The target is a MoaD/ThiS family protein from Pelotomaculum.

Target sequence: MIVLELYPPLEFKNGERKKCLAGRPEGVSAANLLEEVLQEINSSSGLACRPEDMLLVVDGRAAGGDFKVMDGQTVKIMLMAMGG

Starting nanobody binder, numbered sequentially along the chain: QVQLVESGGGLVQAGGSLRLSCTASGYTDNINLMAWYRQAPGKERELVAAILRGGGTQYADSVKGRFTISRDNTKNTVSLQMDSLKPEDTAVYYCNALKYRNFYSPQYDFWGQGTQVTVSS

Predicted starting complex, target first:
Amino acid sequence: MIVLELYPPLEFKNGERKKCLAGRPEGVSAANLLEEVLQEINSSSGLACRPEDMLLVVDGRAAGGDFKVMDGQTVKIMLMAMGG
Amino acid sequence: QVQLVESGGGLVQAGGSLRLSCTASGYTDNINLMAWYRQAPGKERELVAAILRGGGTQYADSVKGRFTISRDNTKNTVSLQMDSLKPEDTAVYYCNALKYRNFYSPQYDFWGQGTQVTVSS
């Protein structure tokens, strides 16, 4: 089981922000996981929906797309804010 | 391959401010994410703030509005301005860098030695 948590303003199309996915016996790259998740979320602004502009935190550690997510891990997905 | 050196830690009274700095040296091309983590005694290391090369930022909820992360890509320096400090912010703060050519490429992470921040009541 892989736990997904979306941070505001991101949400799944049903309005929820937490979802449990079936585990992946060989793991899944964070990039591939994020691409699957993007099929299920609402666009929040149209400016920063690219995978590379998001922060992925796997079990408390920031991860790039090549990070291998394993069964039992929690993935937090956040939209990076462009500050002035 | 990449060395990270933190500075700016110290002892400060609650309500005070500190500015942490971290400079990357060595093979610094493609450092796409820089971040600050902290670890208090008896606790696990936690992400405090992160900044992408393009300038996007994110913060832990416990520090939003009090801490500001910033980055100078020409000097490969990341800074953390910490305002309104609380005793709960006491920890060793670690600089972290993630190096990768693009989002889908192999990633490599590097860590600094840590700098102590102590906030007295």

All structures and binding effects here are computed, not measured, and may be mistaken.

Trial 1 makes Tyr104Arg/Gln107Ala in the binder's CDR3. Tyr104 lies against target Ala31 and hydrogen-bonds to Glu35, while Gln107 hydrogen-bonds to the backbone of target Gly64. The variant's predicted grip on the target is tighter than before, and it becomes the parent sequence on which further changes are made. Arg104 forms a salt bridge with target Glu35 and a hydrogen bond to target Asn32, and Ala107's backbone bonds to target Asp66. Charge pairing probably helps, though neither change is tested alone.

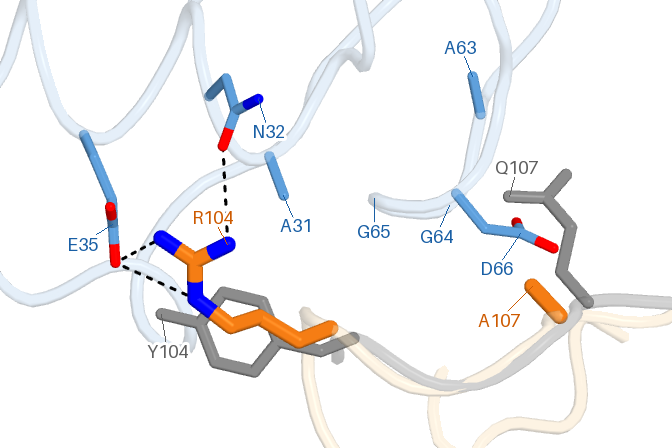
Tyr104Arg/Gln107Ala near target Ala31, Asn32, Glu35 and Asp66, with old side chains gray, new ones orange and target residues blue. In every panel, a dashed line is a polar contact in that particular model; the description keeps to bonds found in a majority of the models.

Trial 2 introduces Asn32Trp/Arg53Ser/Thr57Ile. Binder Asn32 (CDR1) and Arg53 (CDR2) have no lasting target contact, and Thr57 (CDR2) shares a backbone hydrogen bond with target Ala81. By the model's reckoning, this is a much weaker binder than the parent sequence. Trp32 reaches target Leu55, Ser53 stays free and Ile57 keeps the backbone bond, so the contacts do not explain the loss.

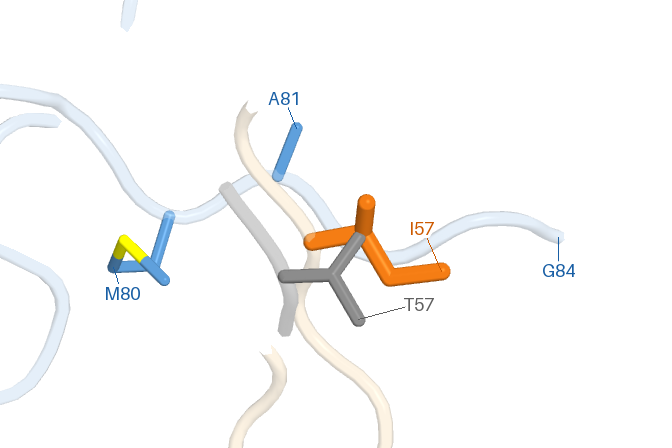
Thr57Ile beside target Met80, Ala81 and Gly84.

Trial 3 tests Asn32Trp/Thr57Ile, again replacing the binder's unengaged Asn32 and the threonine bonded to target Ala81. The pair sharply decreases predicted affinity. The variant cannot be placed reliably on the target, so keeping Arg53 does not rescue these two changes.

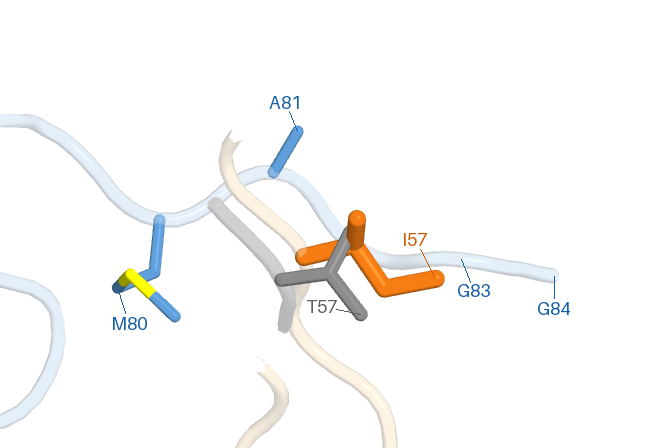
Thr57Ile with target Met80, Ala81, Gly83 and Gly84.

Trial 4 makes Gln58Tyr/Ser105Gly. Gln58 in CDR2 rests on target Met78 and Met80, and Ser105 in CDR3 grazes target Asp66. The variant is predicted to bind more weakly than the parent sequence. Tyr58 meets target Leu55, Val57 and Met78 but leaves Met80, and Gly105 still grazes Asp66. The ring may fit this surface less well, or glycine may loosen CDR3.

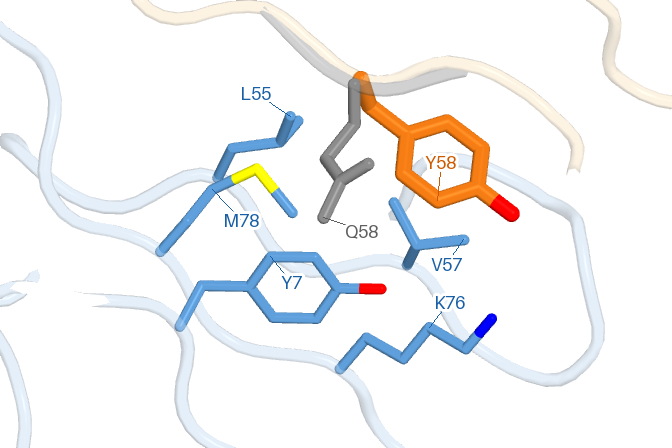
Gln58Tyr near target Leu55, Val57 and Met78, with the old binder laid onto the new pose.

Trial 5 introduces Gly56Gln/Thr57Val in CDR2, where Gly56 skims target Met80, Ala81 and Met82, and Thr57 bonds to Ala81. Predicted binding stays about level, and the parent sequence is kept. Gln56 settles against those three residues, Val57 keeps the backbone bond and adds target Gly84, and binder Lys64 bonds to target Tyr7. The added contact brings no evident benefit.

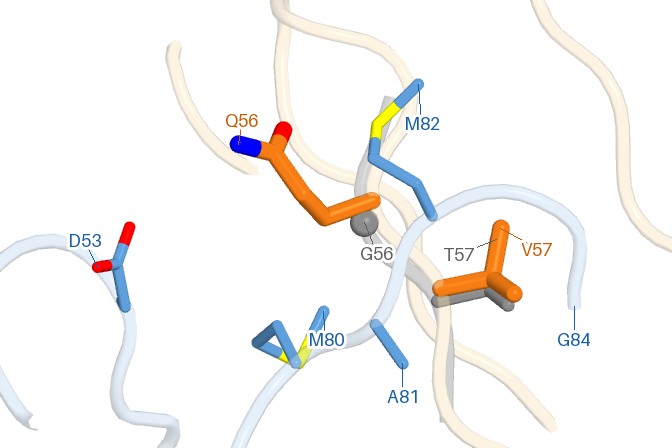
Gly56Gln/Thr57Val along target Met80, Ala81, Met82 and Gly84.

Trial 6 tests Gly55Ser/Pro106Leu/Ala107Asn. In CDR2, Gly55 brushes target Ala81; in CDR3, Pro106 brushes target Asp66 and Ala107 bonds to it through the backbone. Compared with the parent sequence, the changes produce far looser modelled binding. No dependable binding position emerges. Replacing both a glycine and a proline could disturb the shapes of two loops.

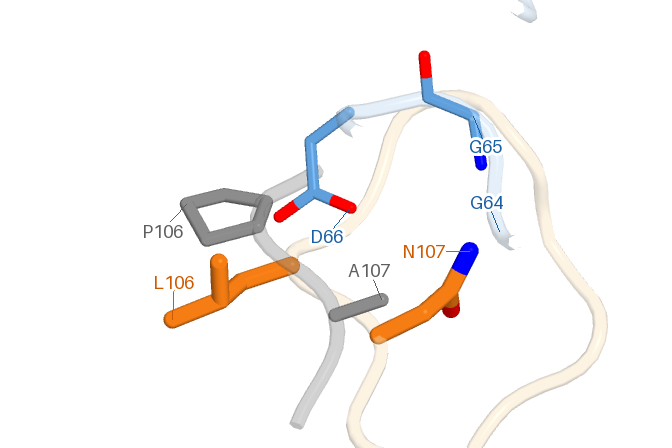
Ala107Asn/Pro106Leu next to target Gly64, Gly65 and Asp66.

Trial 7 makes Gly55Asn/Leu98Asn/Ser105Phe. Leu98 in CDR3 sits against target Ala63, while Gly55 and Ser105 only skim target Ala81 and Asp66, respectively. The predicted grip is much looser than before. The complex is too uncertain to read, though a polar asparagine may be a poor substitute for leucine's hydrophobic contact.

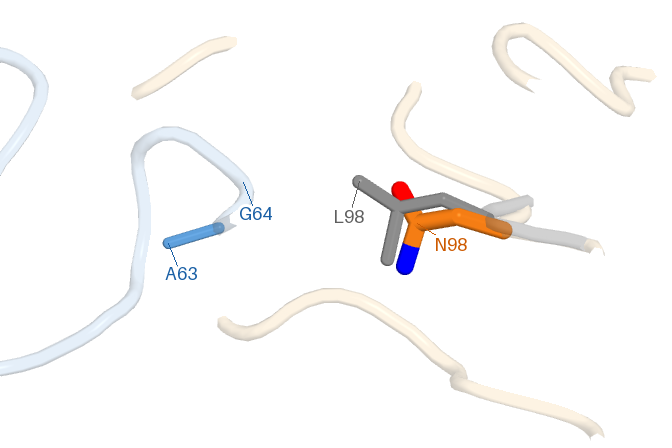
Leu98Asn near target Ala63 and Gly64, with the variant laid onto the earlier design's pose.

Trial 8 introduces Gly55Asn/Thr57Asn/Pro106Leu. Gly55 and Thr57 face target Ala81, the latter through its backbone bond, and Pro106 lies at the edge of target Asp66. The model rates this a weaker binder than the parent sequence. Leu106 presses against Asp66, but Asn55 holds no contact and Asn57 only brushes target Met80 and Gly84. Losing the Ala81 bond is one plausible cost.

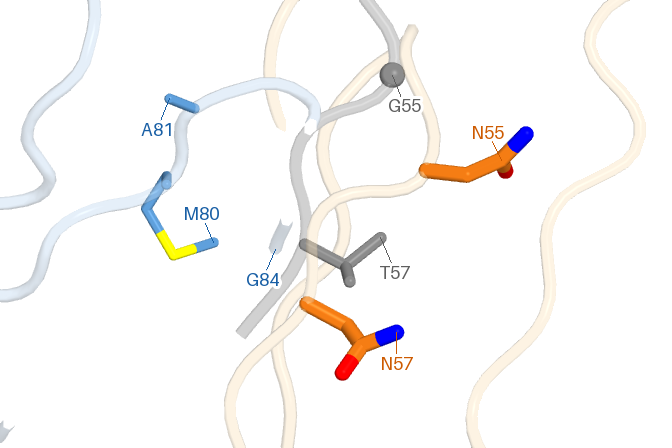
Thr57Asn/Gly55Asn near target Met80, Ala81 and Gly84.

Trial 9 tests Thr57Val/Leu98Tyr/Phe103Arg. Thr57 bonds to target Ala81 and Leu98 touches target Ala63. Phe103 in CDR3 nestles among target Ala31, Glu35 and Pro51, with a backbone bond to Gly65. The changes greatly decrease computed affinity, and no trustworthy complex results. Valine at 57 is tolerated in trial 5, so suspicion falls on crowding by Tyr98 or the loss of Phe103's aromatic packing.

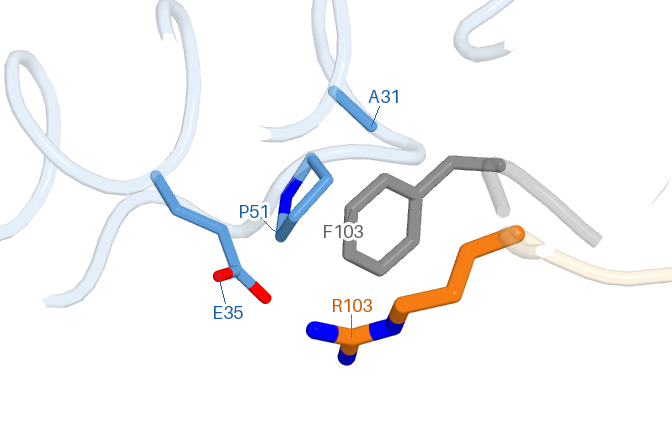
Phe103Arg among target Ala31, Glu35 and Pro51, with the variant laid onto the earlier design's pose.

Trial 10 makes Asn32Trp/Leu52Asn/Thr57Ile. Binder Asn32 is unengaged, Leu52 in CDR2 leans on target Met80, and Thr57 bonds to target Ala81. The variant is expected to bind more strongly, and it becomes the parent sequence. Asn52 keeps Met80 and hydrogen-bonds to the backbone of target Glu52, against which Trp32 now lies. Ile57 keeps its bond and reaches target Gly84, although binder Asp109 loses its salt bridge with target Arg61. Only Leu52Asn separates this variant from trial 3, so it makes the difference in this background, perhaps because its small amide anchors CDR2 as leucine cannot.

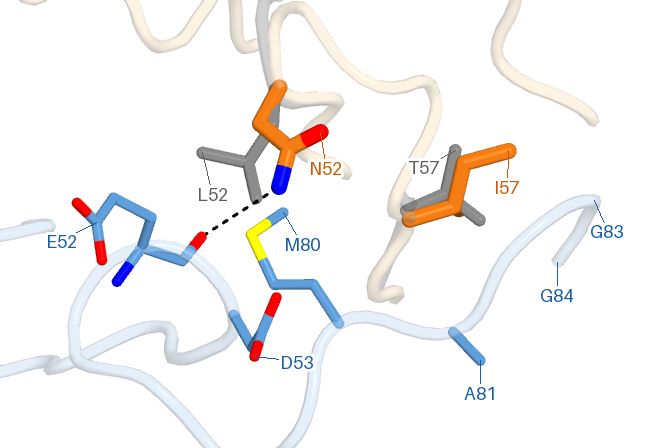
Thr57Ile/Leu52Asn with target Glu52, Asp53, Met80, Ala81 and Gly84.

Trial 11 introduces Leu33Glu/Gly56Leu. Leu33 in CDR1 covers target Leu55 and Met80, and Gly56 lightly contacts target Met80 through Met82. Predicted binding drops steeply. The model finds no convincing placement, possibly because glutamate puts a charge against a hydrophobic patch.

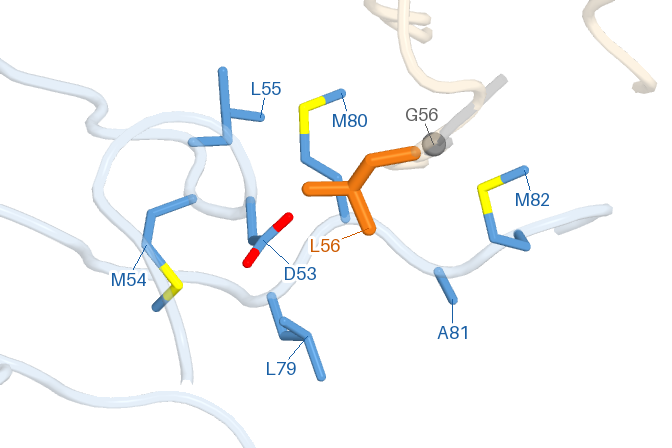
Gly56Leu near target Asp53, Met80, Ala81 and Met82, with the variant laid onto the earlier design's pose.

Trial 12 tests Gly56Tyr/Ile57Gln/Arg104Tyr. Gly56 and Ile57 run along the target's tail around Ala81, and Arg104 engages target Ala31, Asn32 and Glu35. Against the parent sequence, the changes produce far looser predicted binding. The new contacts are uncertain, but tyrosine cannot supply the Glu35 salt bridge, and the bulkier CDR2 may also fit poorly.

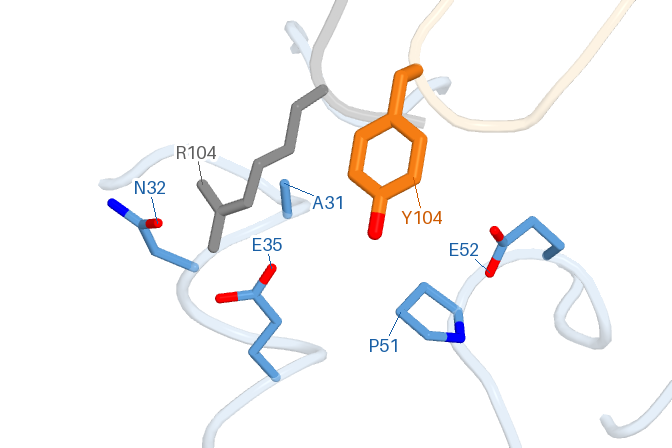
Arg104Tyr beside target Ala31, Asn32 and Glu35.

Trial 13 makes Ile51Leu/Gly55Ile in CDR2. Ile51 has marginal contact with target Met80, as does Gly55 with target Ala81, Met82 and Gly83. The modelled grip is far looser than before, with no reliable arrangement of the two proteins. Every variant replacing binder Gly55 fares worse, hinting that the loop needs glycine's backbone freedom, though other changes always accompany it.

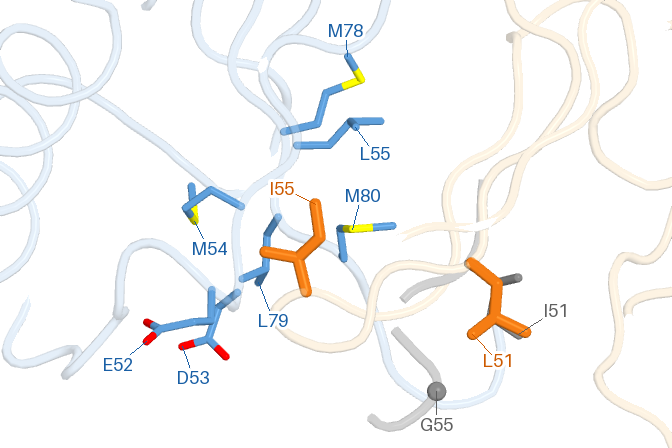
Gly55Ile/Ile51Leu near target Asp53, Leu55 and Met80, with the variant laid onto the earlier design's pose.

Trial 14 introduces Leu33Val/Pro106Asp/Ala107Gln. Leu33 contacts target Leu55 and Met80, while Pro106 grazes target Asp66 and Ala107 bonds to it. By the model's reckoning, the variant is a far weaker binder than the parent sequence. Its position is unresolved. Valine may be too short for the patch, and Asp106 could repel Asp66.

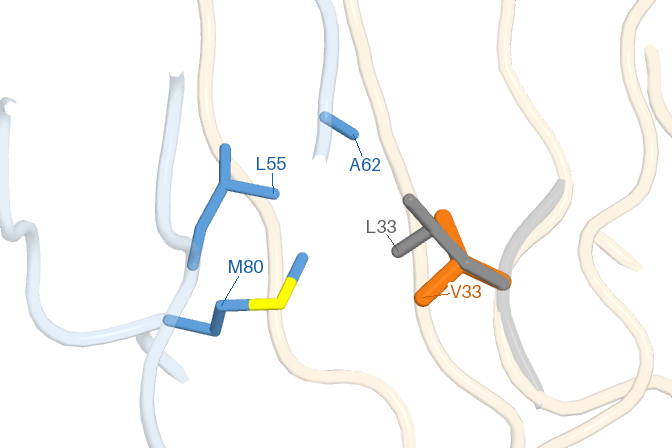
Leu33Val facing target Leu55, Ala62 and Met80, with the variant laid onto the earlier design's pose.

Trial 15 tests Leu33Met/Asn52His/Gly54Ser. Leu33 rests on target Leu55 and Met80, Asn52 bridges target Glu52 and Met80, and Gly54 in CDR2 skims target Met82. The changes markedly decrease predicted affinity. Met33 and His52 preserve the old contacts, and Ser54 brushes target Met80 and Ala81. Despite a few gains elsewhere, binder Trp32 leaves Glu52 and Ile57 loses its Ala81 bond, suggesting an unfavorable shift of the loops.

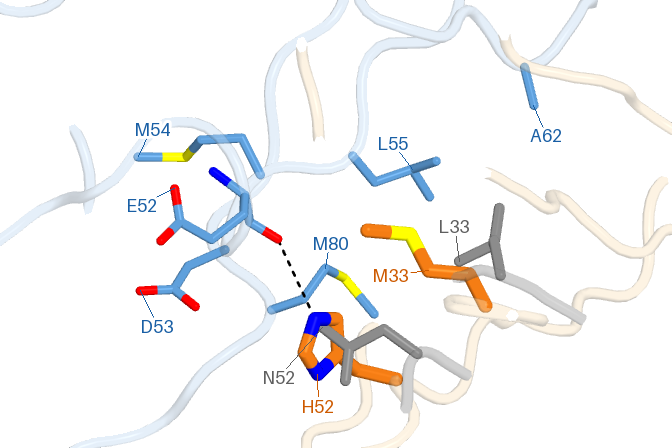
Leu33Met/Asn52His against target Glu52, Leu55 and Met80.

Trial 16 makes Arg53Ser/Ile57Val. Arg53 has no persistent target contact, and Ile57 bonds to target Ala81 and touches Gly84. The variant is predicted to show stronger binding, and it becomes the parent sequence. Ser53 remains free, and Val57 keeps the bond but gives up Gly84. Binder Trp32 gains a hydrogen bond to the backbone of target Glu52. At target Arg61, binder Asp109 regains its salt bridge and the like-charged binder Arg45 is no longer close. The benefit seems indirect and cannot be assigned to either change.

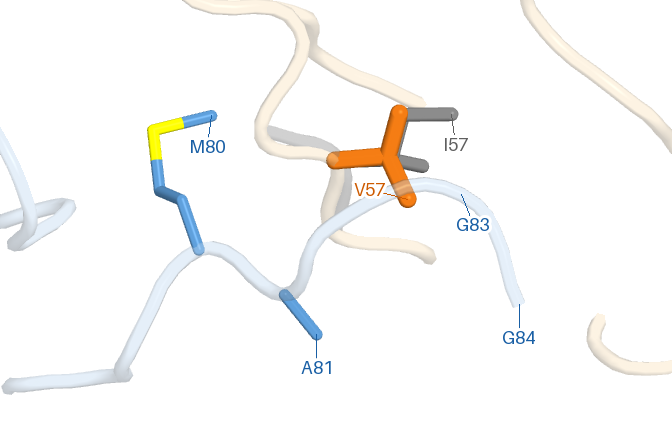
Ile57Val beside target Met80, Ala81, Gly83 and Gly84.

Trial 17 introduces Gly56Leu/Val57Leu, where Gly56 skims target Met80 through Met82 and Val57 bonds to target Ala81. Computed binding drops. Leu56 contacts target Asp53 and Met80 through Met82, and Leu57 keeps the bond and reaches target Gly83. However, binder Trp32 loses its bond to target Glu52 and Leu33 leaves target Leu55, so the added bulk may pull CDR1 out of place.

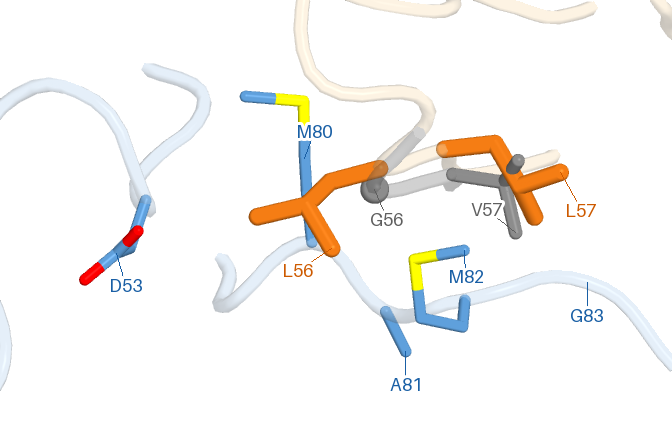
Gly56Leu/Val57Leu along target Asp53 and Met80 through Gly83.

Trial 18 tests Leu33Trp/Ile51Val/Arg104Ile. Leu33 lies on target Leu55 and Met80, Ile51 just reaches Met80, and Arg104 pairs with target Glu35. Compared with the parent sequence, the changes produce much looser predicted binding. No credible complex appears. Isoleucine cannot form the salt bridge, and tryptophan may overfill leucine's place.

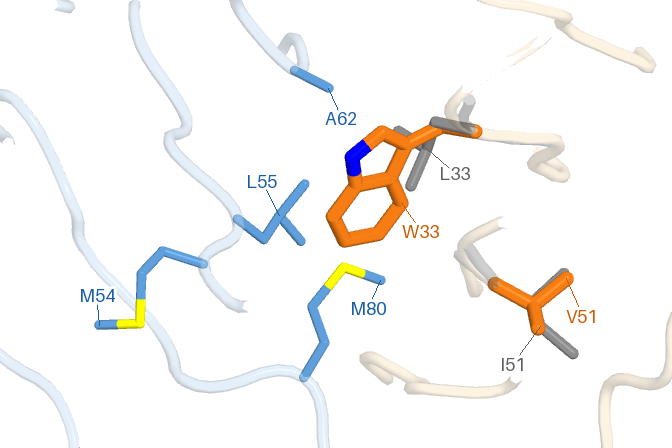
Leu33Trp/Ile51Val near target Leu55, Ala62 and Met80, with the variant laid onto the earlier design's pose.

Trial 19 makes Leu33Phe/Asn52Arg/Leu98Ile. Leu33 and Asn52 share target Met80 and contact target Leu55 and Glu52, respectively, while Leu98 brushes target Ala63 and Gly64. The predicted grip is much looser than before. The placement is too doubtful to interpret, though two larger side chains may crowd Met80.

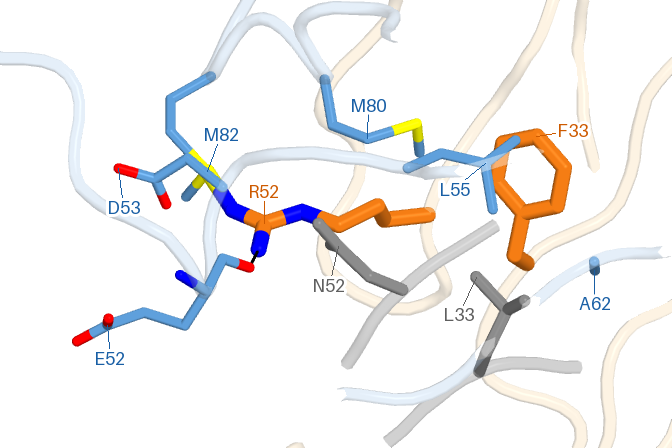
Asn52Arg/Leu33Phe near target Glu52, Asp53, Leu55 and Met80.

The best design comes from trial 16 and carries Asn32Trp/Leu52Asn/Arg53Ser/Thr57Val/Tyr104Arg/Gln107Ala. It is predicted to bind far better than the starting nanobody, with a confidently modelled interface.

Final sequence: QVQLVESGGGLVQAGGSLRLSCTASGYTDNIWLMAWYRQAPGKERELVAAINSGGGVQYADSVKGRFTISRDNTKNTVSLQMDSLKPEDTAVYYCNALKYRNFRSPAYDFWGQGTQVTVSS

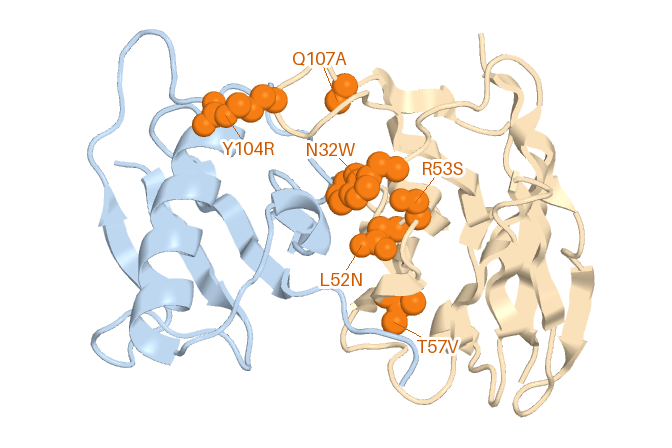
The final complex, with the target pale blue, the binder pale orange and side chains that differ from the start as orange spheres.

The predictions favor a binder that covers the target's hydrophobic Leu55, Met78 and Met80 with moderately sized side chains, here Leu33 and Gln58. Beside that patch, they favor a small amide at binder position 52 which, along with Trp32, hydrogen-bonds to the backbone of target Glu52. A compact residue such as valine suits binder position 57, whose backbone pairs with target Ala81.

In CDR3, they favor aromatic Phe103 among target Ala31, Leu34 and Pro51, and a small Ala107 whose backbone bonds to target Asp66. Opposite charges complete the interface: binder Arg104 meets target Glu35, and binder Asp109 meets target Arg61, which framework Tyr37 also contacts.

The predictions argue against replacing binder Leu33, Gly55, Leu98, Phe103 or Pro106, removing the charge at 104, or putting large hydrophobic residues at 56. These cautions all come from combined changes, so individual blame is uncertain. Extra contact in CDR2 is not enough by itself, and is best avoided when it costs the backbone bonds to target Glu52 or Ala81.